# Mutating a nanobody against a DUF2795 protein

The target was a DUF2795 domain-containing protein from the Microgenomates group.

Target sequence: MLDDATKQKIREHIATHHDGFPTTKAKLVEACNDMSDFSEDDKKWFMDTLPDGDYNSAEEVTTALGL

Starting nanobody, numbered sequentially along the chain: QVQLVESGGGLVQPGGSLRLSCAASGSPTKFLGSGWYRQAPGKQRELVAHINYPGETNYADSVKGRFTISRDNAKNTVYLQMNSLKPEDTAVYYCNELSAAETPDSPRRYTLKFSWGQGTQVTVSS

The predicted pose of the binder on its target:
């Protein structure tokens, strides 16, 4: 689930979301669920791990996720 | 409003140990995640270790088995225990923390607070 390739895919996904900040957990989860190269376990991990709140930058998201 | 103070750095011989502390103070907050990062001269800052709010940890490959991140919830302090130190561990170590206000600003919003410490020097002499 949390192998290095998957971590890198998540970092890149968050980085490409740069025009969508500030954003919410709900919008980040929605964007993650649209990614065809994430498994259902990866999507569940993202949803379960990311706290509720408004995020002002990709760095805040990666810090919350431990990436 | 969250302030982070690192301590515990210093000069140590190869093979030695140090324990870094990252103490958080300020308004009441919910802890979401914290990491230790390091930056050697001329290099980019890199993640060393991270702990999230459930307590799951993650480490850079270069420190696995030697470093341990932990958090004392009662003291709002995150630690990095560094054992078997090597000259390549020499760097300024920074902590960061992401937290949330205990109450939302509005029905759908929590104010997140993101902070970095000022850094603490770790020097491992060869």
């Amino acid at each position: 689930m949390l192998d290095d390739a998957t971590k890198q895919k998540i970092r890149e996904h968050i980085a490409t979301h740069h025009d969508g900040f500030p954003t919410t957990k709900a919008k980040l989860v929605e964007a993650c669920n649209d990614m065809s190269d994430f498994s259902e376990d990866d999507k569940k991990w993202f949803m379960d791990t990311l706290p509720d709140g408004d995020y002002n930058s990709a760095e805040e998201v990666t810090t919350a996720l431990g990436l | 409003q969250v302030q982070l103070v690192e301590s515990g750095g210093g000069l140590v011989q190869p093979g030695g140990s140090l324990r870094l502390s990252c103490a958080a103070s300020g308004s009441p907050t919910k802890f979401l995640g914290s990491g230790w990062y390091r930056q050697a001269p001329g290099k980019q800052r890199e993640l060393v270790a991270h702990i999230n709010y459930p307590g799951e940890t993650n480490y850079a490959d270069s420190v696995k088995g030697r470093f341990t991140i932990s958090r004392d919830n009662a003291k709002n302090t995150v630690y990095l225990q560094m054992n078997s130190l090597k000259p390549e561990d020499t760097a300024v170590y920074y902590c960061n923390e992401l937290s949330a206000a205990e109450t939302p600003d509005s029905p759908r919003r929590y104010t997140l607070k993101f902070s970095w410490g000022q850094g603490t020097q770790v020097t491992v002499s060869s």

Every structure and binding outcome here was predicted from models of the two proteins together, and none was measured.

## Trial 1: G33D/L98D

With G33D/L98D, the nanobody was predicted to bind worse, so the starting design remained the current lead. Its L98, in CDR3, had rested against the target's helical E60 and A64, while G33, in CDR1, grazed target T63. The mutant could not be placed reliably. Losing a hydrophobic contact and bringing negative charges near target E60 could both have contributed.

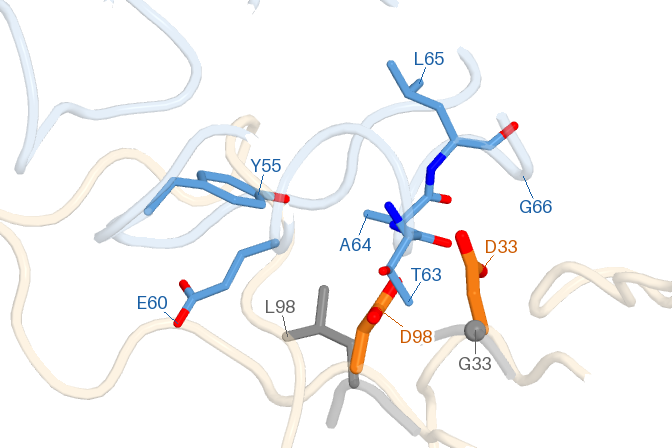
Binder G33D/L98D laid onto the earlier pose near target E60, T63 and A64, with old side chains gray, new ones orange and target residues blue. In every panel, a dashed line is a polar contact in that particular model; a bond that most other predictions lack is treated as absent in the text.

## Trial 2: L112I/F114L

L112I/F114L improved the modelled interface and became the current lead. In CDR3, L112 had lain against target D54 and Y55. The nanobody shifted, and I112 also reached target G53 and E60, while L114 kept the phenylalanine's contacts with target E59, E60 and T63. Binder Y110 and I112 both gained backbone hydrogen bonds to the backbone of target D54. The reshaped side chains may have let the two main chains pair up.

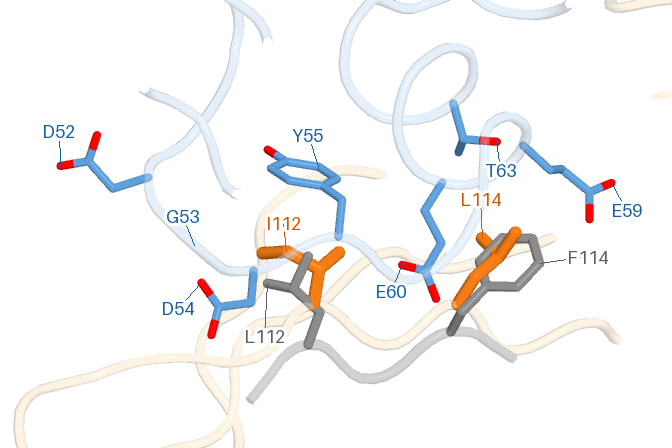
Binder L112I/F114L beside target G53, D54, Y55, E59, E60 and T63.

## Trial 3: Y53D/T103N

Y53D/T103N scored above the current lead, and both mutations were carried forward. Neither binder position, 53 in CDR2 or 103 in CDR3, touched the target consistently before or after, so the contacts do not explain the gain.

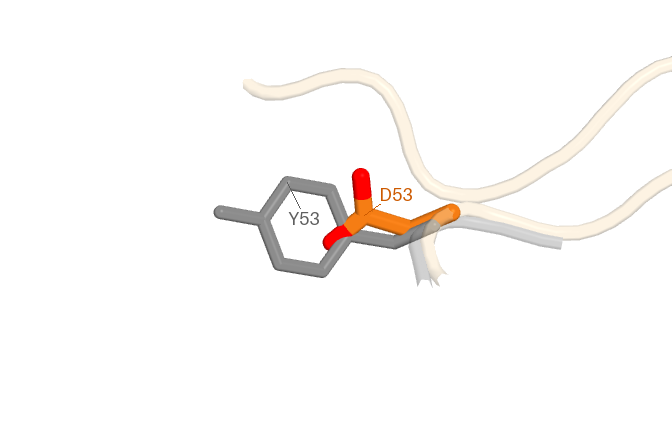
Binder Y53D, with no target residue near enough to be drawn.

## Trial 4: L32G/R109V

Predicted binding was weaker with L32G/R109V, and the pair was dropped. Binder L32, in CDR1, had leaned on target P51, and R109, in CDR3, had formed a salt bridge with target D54. No dependable binding arrangement emerged for the mutant. Glycine has no side chain to cover a proline ring and valine has no charge to offer an aspartate, so either loss could have mattered.

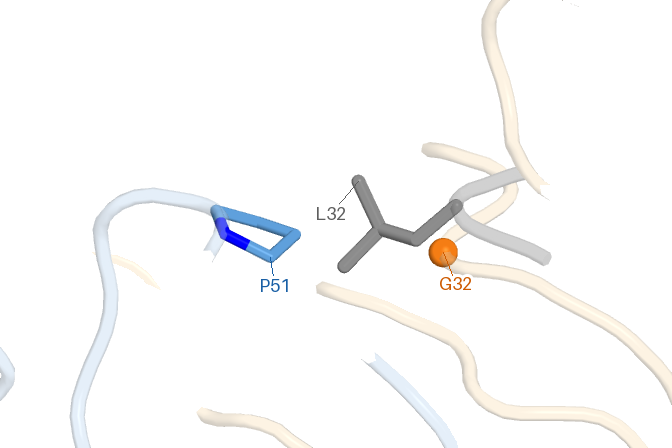
Binder L32G next to target P51.

## Trial 5: R109D/T111H

The modelled interface deteriorated with R109D/T111H, leaving the current lead in place. The salt bridge from binder 109 to target D54 gave way to a close approach of negative charges, and binder H111 lost threonine's light touch on target D54 and N56. The backbone bonds from binder Y110 and I112 to target D54 also disappeared, as did the I112 contact with target E60. Repulsion plausibly helped push this stretch of CDR3 away.

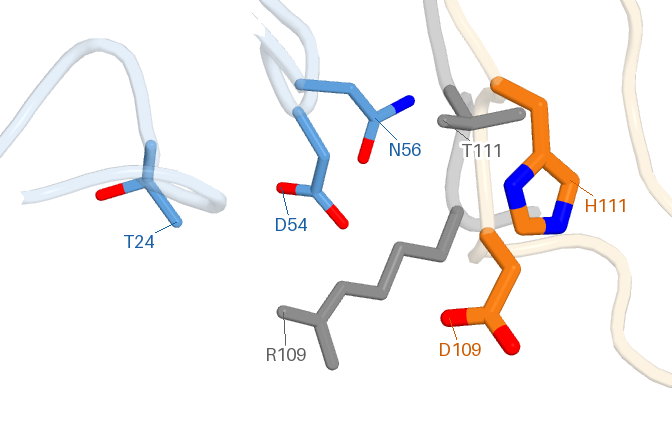
Binder R109D/T111H near target T24, D54 and N56.

## Trial 6: L32F/H50Y

L32F/H50Y scored below the current lead and was set aside. Binder F32 still met target P51. In CDR2, Y50 preserved histidine's hydrogen bond to the target T63 backbone and its contact with G66, and added packing against T63. However, binder N58 lost its hydrogen bond to target K7, suggesting that the larger rings fitted at some cost to their surroundings.

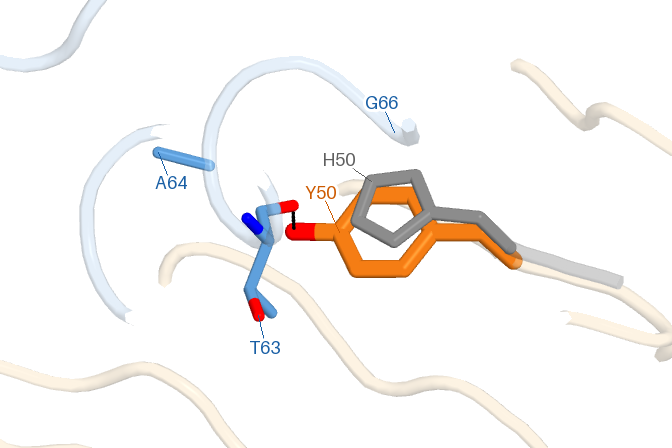
Binder H50Y beside target T63, A64 and G66.

## Trial 7: N58H/R109K

N58H/R109K weakened the modelled interaction and was not kept. Binder N58, in CDR2, had hydrogen-bonded to target K7 and the G66 backbone, while R109 had paired with target D54. The mutant's position on the target was uncertain. Lysine retains the positive charge but has a different reach and bonding geometry from arginine, and histidine is bulkier than asparagine. Either difference might have been responsible.

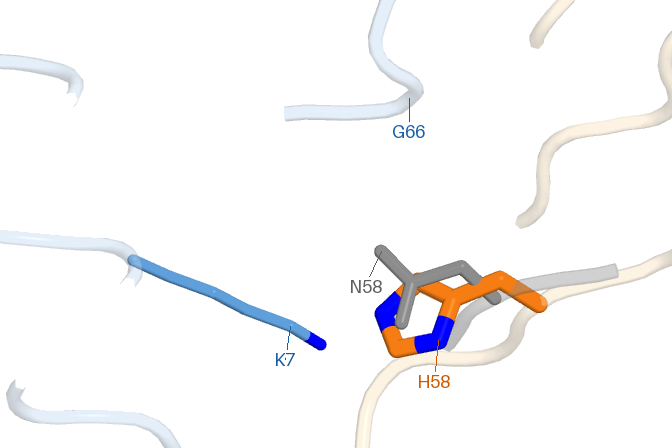
Binder N58H near target K7 and G66.

## Trial 8: S99Y/Y110L

Predicted binding was stronger with S99Y/Y110L, which became the current lead. Binder position 99 had no lasting target contact in either form, and L110 kept tyrosine's backbone bond to target D54. Further along CDR3, the I112 backbone gained a hydrogen bond to target N56, while L114 lost contact with target E60. The loop may have settled more favorably, though neither mutation can take the credit alone.

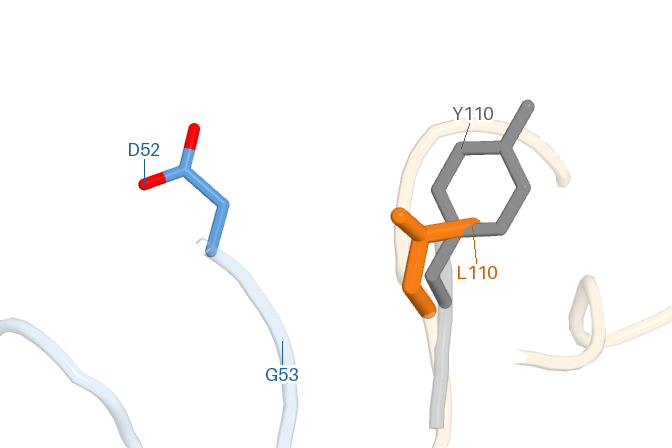
Binder Y110L beside target D52 and G53.

## Trial 9: N58H/L110P

The N58H/L110P mutant was predicted to bind worse and was discarded. Binder H58 gave up asparagine's hydrogen bond to the target G66 backbone and only brushed target M1. Binder P110 maintained the backbone bond to target D54, and L114 regained target E60. Histidine 58 was the likelier culprit, having also appeared in trial 7, but it was never tested alone.

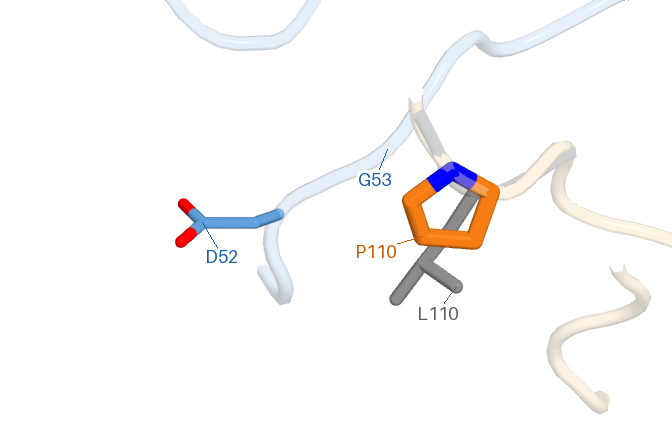
Binder L110P beside target D52 and G53.

## Trial 10: L98G/L110Y

L98G/L110Y scored far below the current lead and was rejected. Binder L98 had been nestled against target E60, T63 and A64, and the mutant had no convincing placement. Tyrosine at binder 110 had supported the backbone bond to target D54 in earlier leads, so suspicion fell mainly on glycine, which removes the packing side chain and makes the loop more flexible.

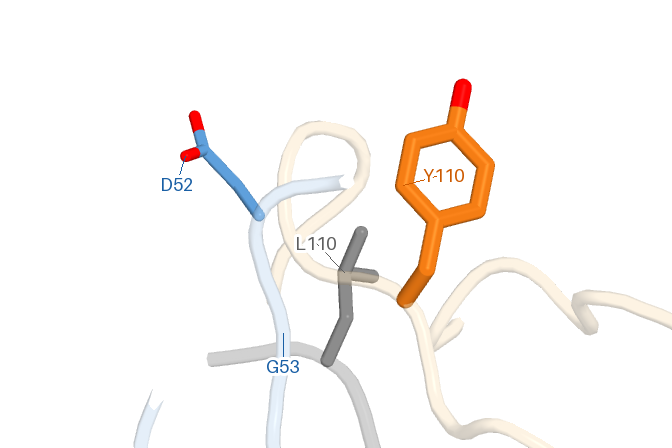
Binder L110Y near target D52 and G53.

## Trial 11: L98V/L114R

With L98V/L114R, the modelled interaction got much weaker, and the current lead stood. Both binder leucines had covered the same target helix, L98 at E60, T63 and A64, and L114 at E59 and T63. The mutant yielded no trustworthy complex. Valine may have been too short, and arginine, despite the acidic neighbors, may have been a poor substitute for compact nonpolar packing.

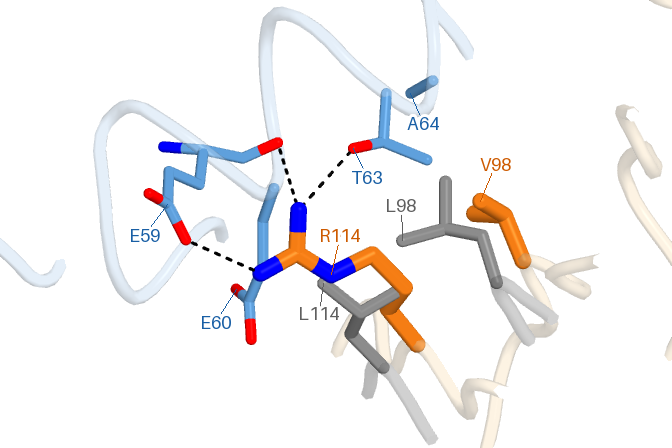
Binder L98V/L114R near target E59, E60, T63 and A64.

## Trial 12: L32I/K113A

L32I/K113A made predicted binding weaker and was left behind. Binder I32 sat against target P51 as leucine had, and A113, like the lysine before it, only skimmed target E60. These contacts do not account for the decline, although removing a positive charge near an acidic surface could have played a part.

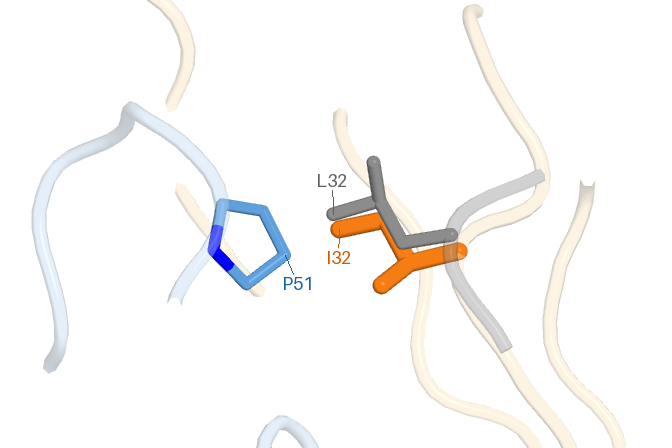
Binder L32I next to target P51.

## Trial 13: L98G/L110I

The modelled interface deteriorated sharply with L98G/L110I, so neither mutation was retained. Binder L98 had contacted target E60, T63 and A64, and L110 had bonded to the target D54 backbone, but the mutant could not be positioned with confidence. The resemblance to trial 10, with a different residue at binder 110, pointed again to the missing leucine 98.

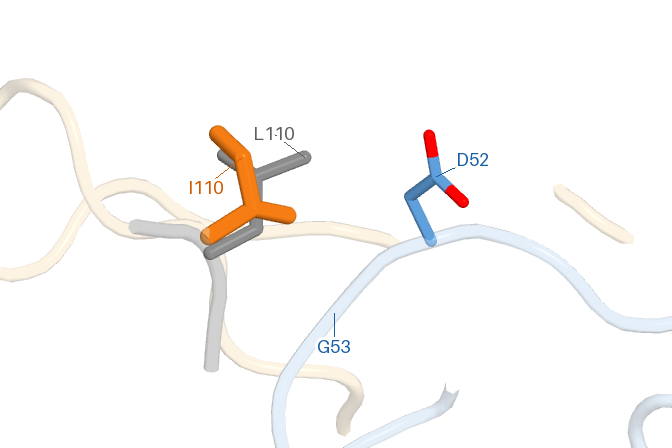
Binder L110I beside target D52 and G53.

## Trial 14: G33A/E102P

G33A/E102P strengthened the modelled interaction and took over as the current lead. Binder A33 lightly touched target T63, where glycine had made no consistent contact, and position 102 in CDR3 remained without a steady partner. Binder H50 gained a hydrogen bond to the target G66 backbone as N58 lost its own. The added methyl group, a stiffer CDR3 or the removal of a negative charge might each have helped.

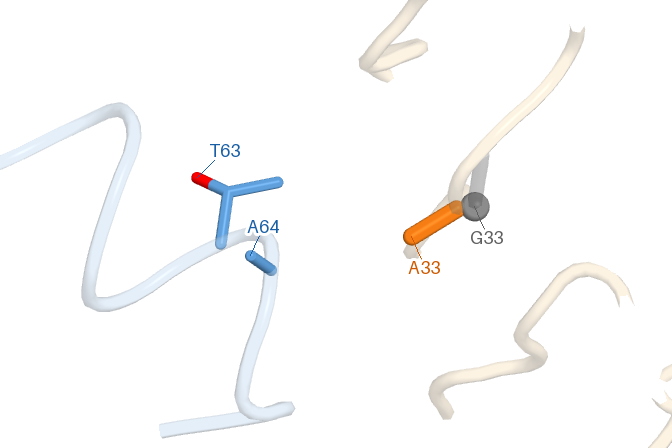
Binder G33A near target T63 and A64.

## Trial 15: A33S/L98F

Predicted binding was far weaker with A33S/L98F, and the current lead was kept. Binder A33 had grazed target T63, alongside L98 on target E60, T63 and A64. No reliable complex was found after the change. Phenylalanine is hydrophobic too, so this spot may require leucine's particular shape, although the polar serine could share the blame.

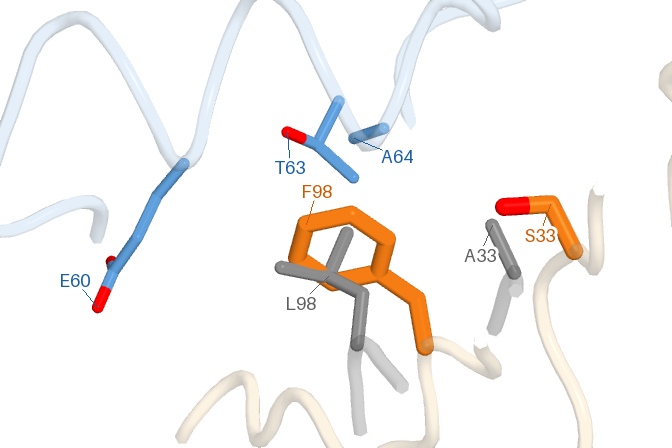
Binder A33S/L98F near target E60, T63 and A64.

## Trial 16: N58S/L110N

N58S/L110N left predicted binding about the same and was not adopted. Binder N58 by then made only glancing contact with target K7 and G66, and S58 still brushed G66. Binder N110 preserved the bond to target D54. Because that bond joins two backbones, it can plausibly survive very different side chains.

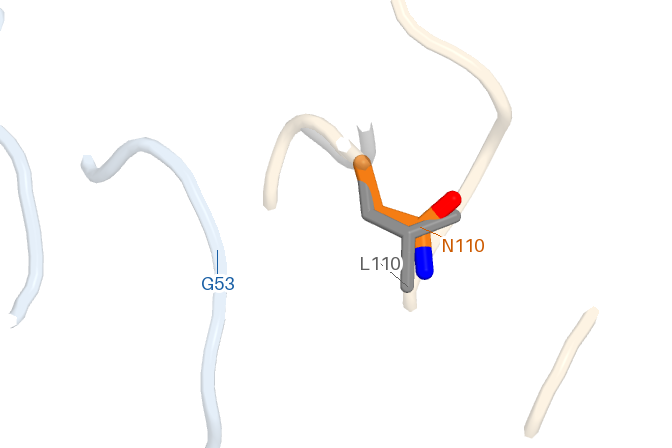
Binder L110N beside target G53.

## Trial 17: L98M/L114R

The nanobody carrying L98M/L114R was predicted to bind much worse and went no further. Its leucines had together covered target E59, E60, T63 and A64, and the mutant found no well-defined position. Methionine is a fairly conservative replacement, which cast suspicion on the arginine shared with trial 11. Still, both trials also changed binder L98, so the effects could not be separated.

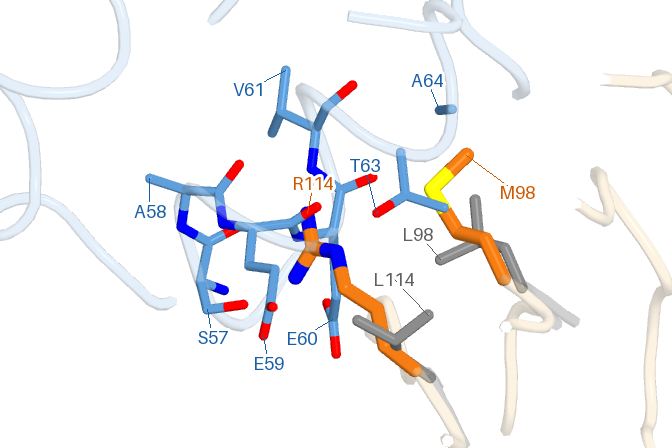
Binder L98M/L114R laid onto the earlier pose, near target E59, E60, T63 and A64.

## Trial 18: I112R/L114F

I112R/L114F scored below the current lead and was not carried forward. Binder R112 stayed against target G53, Y55 and E60 and hydrogen-bonded to target Y55 and the P51 and D52 backbones, but lost isoleucine's packing on D54 and its backbone bonds to D54 and N56. Binder F114 added target E60 to its contacts. At target T63, binder A33 and N96 packed in, N96 with a hydrogen bond, while L98 lost touch. The new contacts apparently did not make up for the lost backbone pairing and packing.

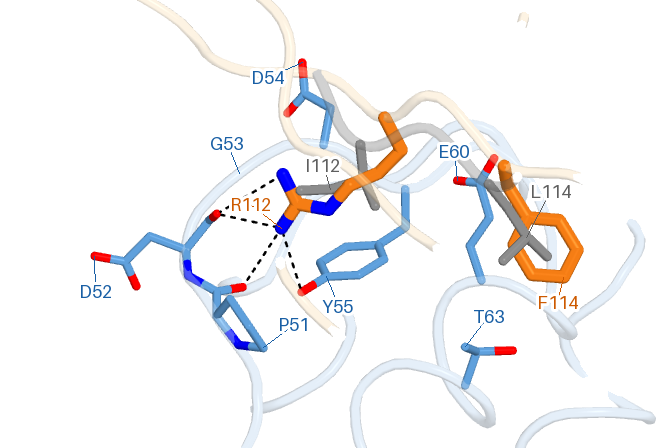
Binder I112R/L114F among target P51, D52, G53, D54, Y55, E60 and T63.

## What the predictions favor

The best design came from trial 14 and carried G33A/Y53D/S99Y/E102P/T103N/Y110L/L112I/F114L. It was predicted to bind far better than the starting nanobody, with moderate confidence in the modelled interface.

Final sequence: QVQLVESGGGLVQPGGSLRLSCAASGSPTKFLASGWYRQAPGKQRELVAHINDPGETNYADSVKGRFTISRDNAKNTVYLQMNSLKPEDTAVYYCNELYAAPNPDSPRRLTIKLSWGQGTQVTVSS

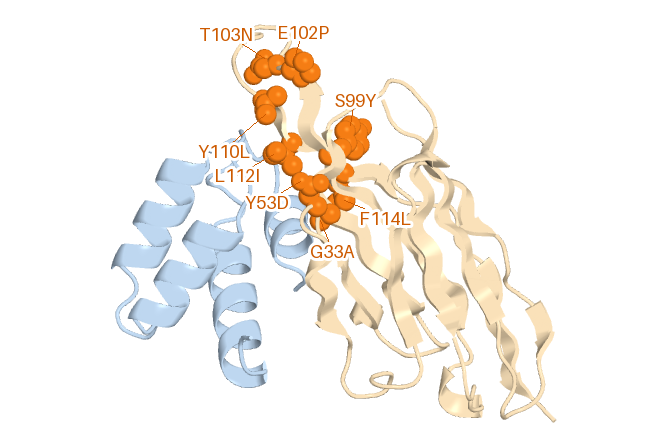
The final complex, with the target pale blue, the binder pale orange and side chains that differ from the start shown as orange spheres.

The predictions favor aliphatic side chains against the target helix spanning E59 to A64, with leucine at binder positions 98 and 114. Every replacement of L98, whether smaller, larger or charged, scored lower, though each came with a second mutation. Along the neighboring target loop, they favor isoleucine at binder 112, backbone bonds from binder 110 and 112 to target D54, and arginine at 109 for a salt bridge to the same aspartate. Binder T111 added a hydrogen bond to target N56 in the final model, while the side chain at 110 appeared fairly free to vary.

Around that core, the preferred design placed binder L32 on target P51, a small alanine at 33, and H50 within hydrogen-bonding reach of the target T63 and G66 backbones. The nanobody framework contributed too, with L47 against target G66 and L67, and W116 against target E59.

Allowing for the paired mutations, the predictions argue against acidic residues at binder 33, 98 or 109, histidine at 58, and arginine at 112 or 114. Although this face of the target is acidic, it appears to want close nonpolar packing and intact backbone pairing more than extra positive charge.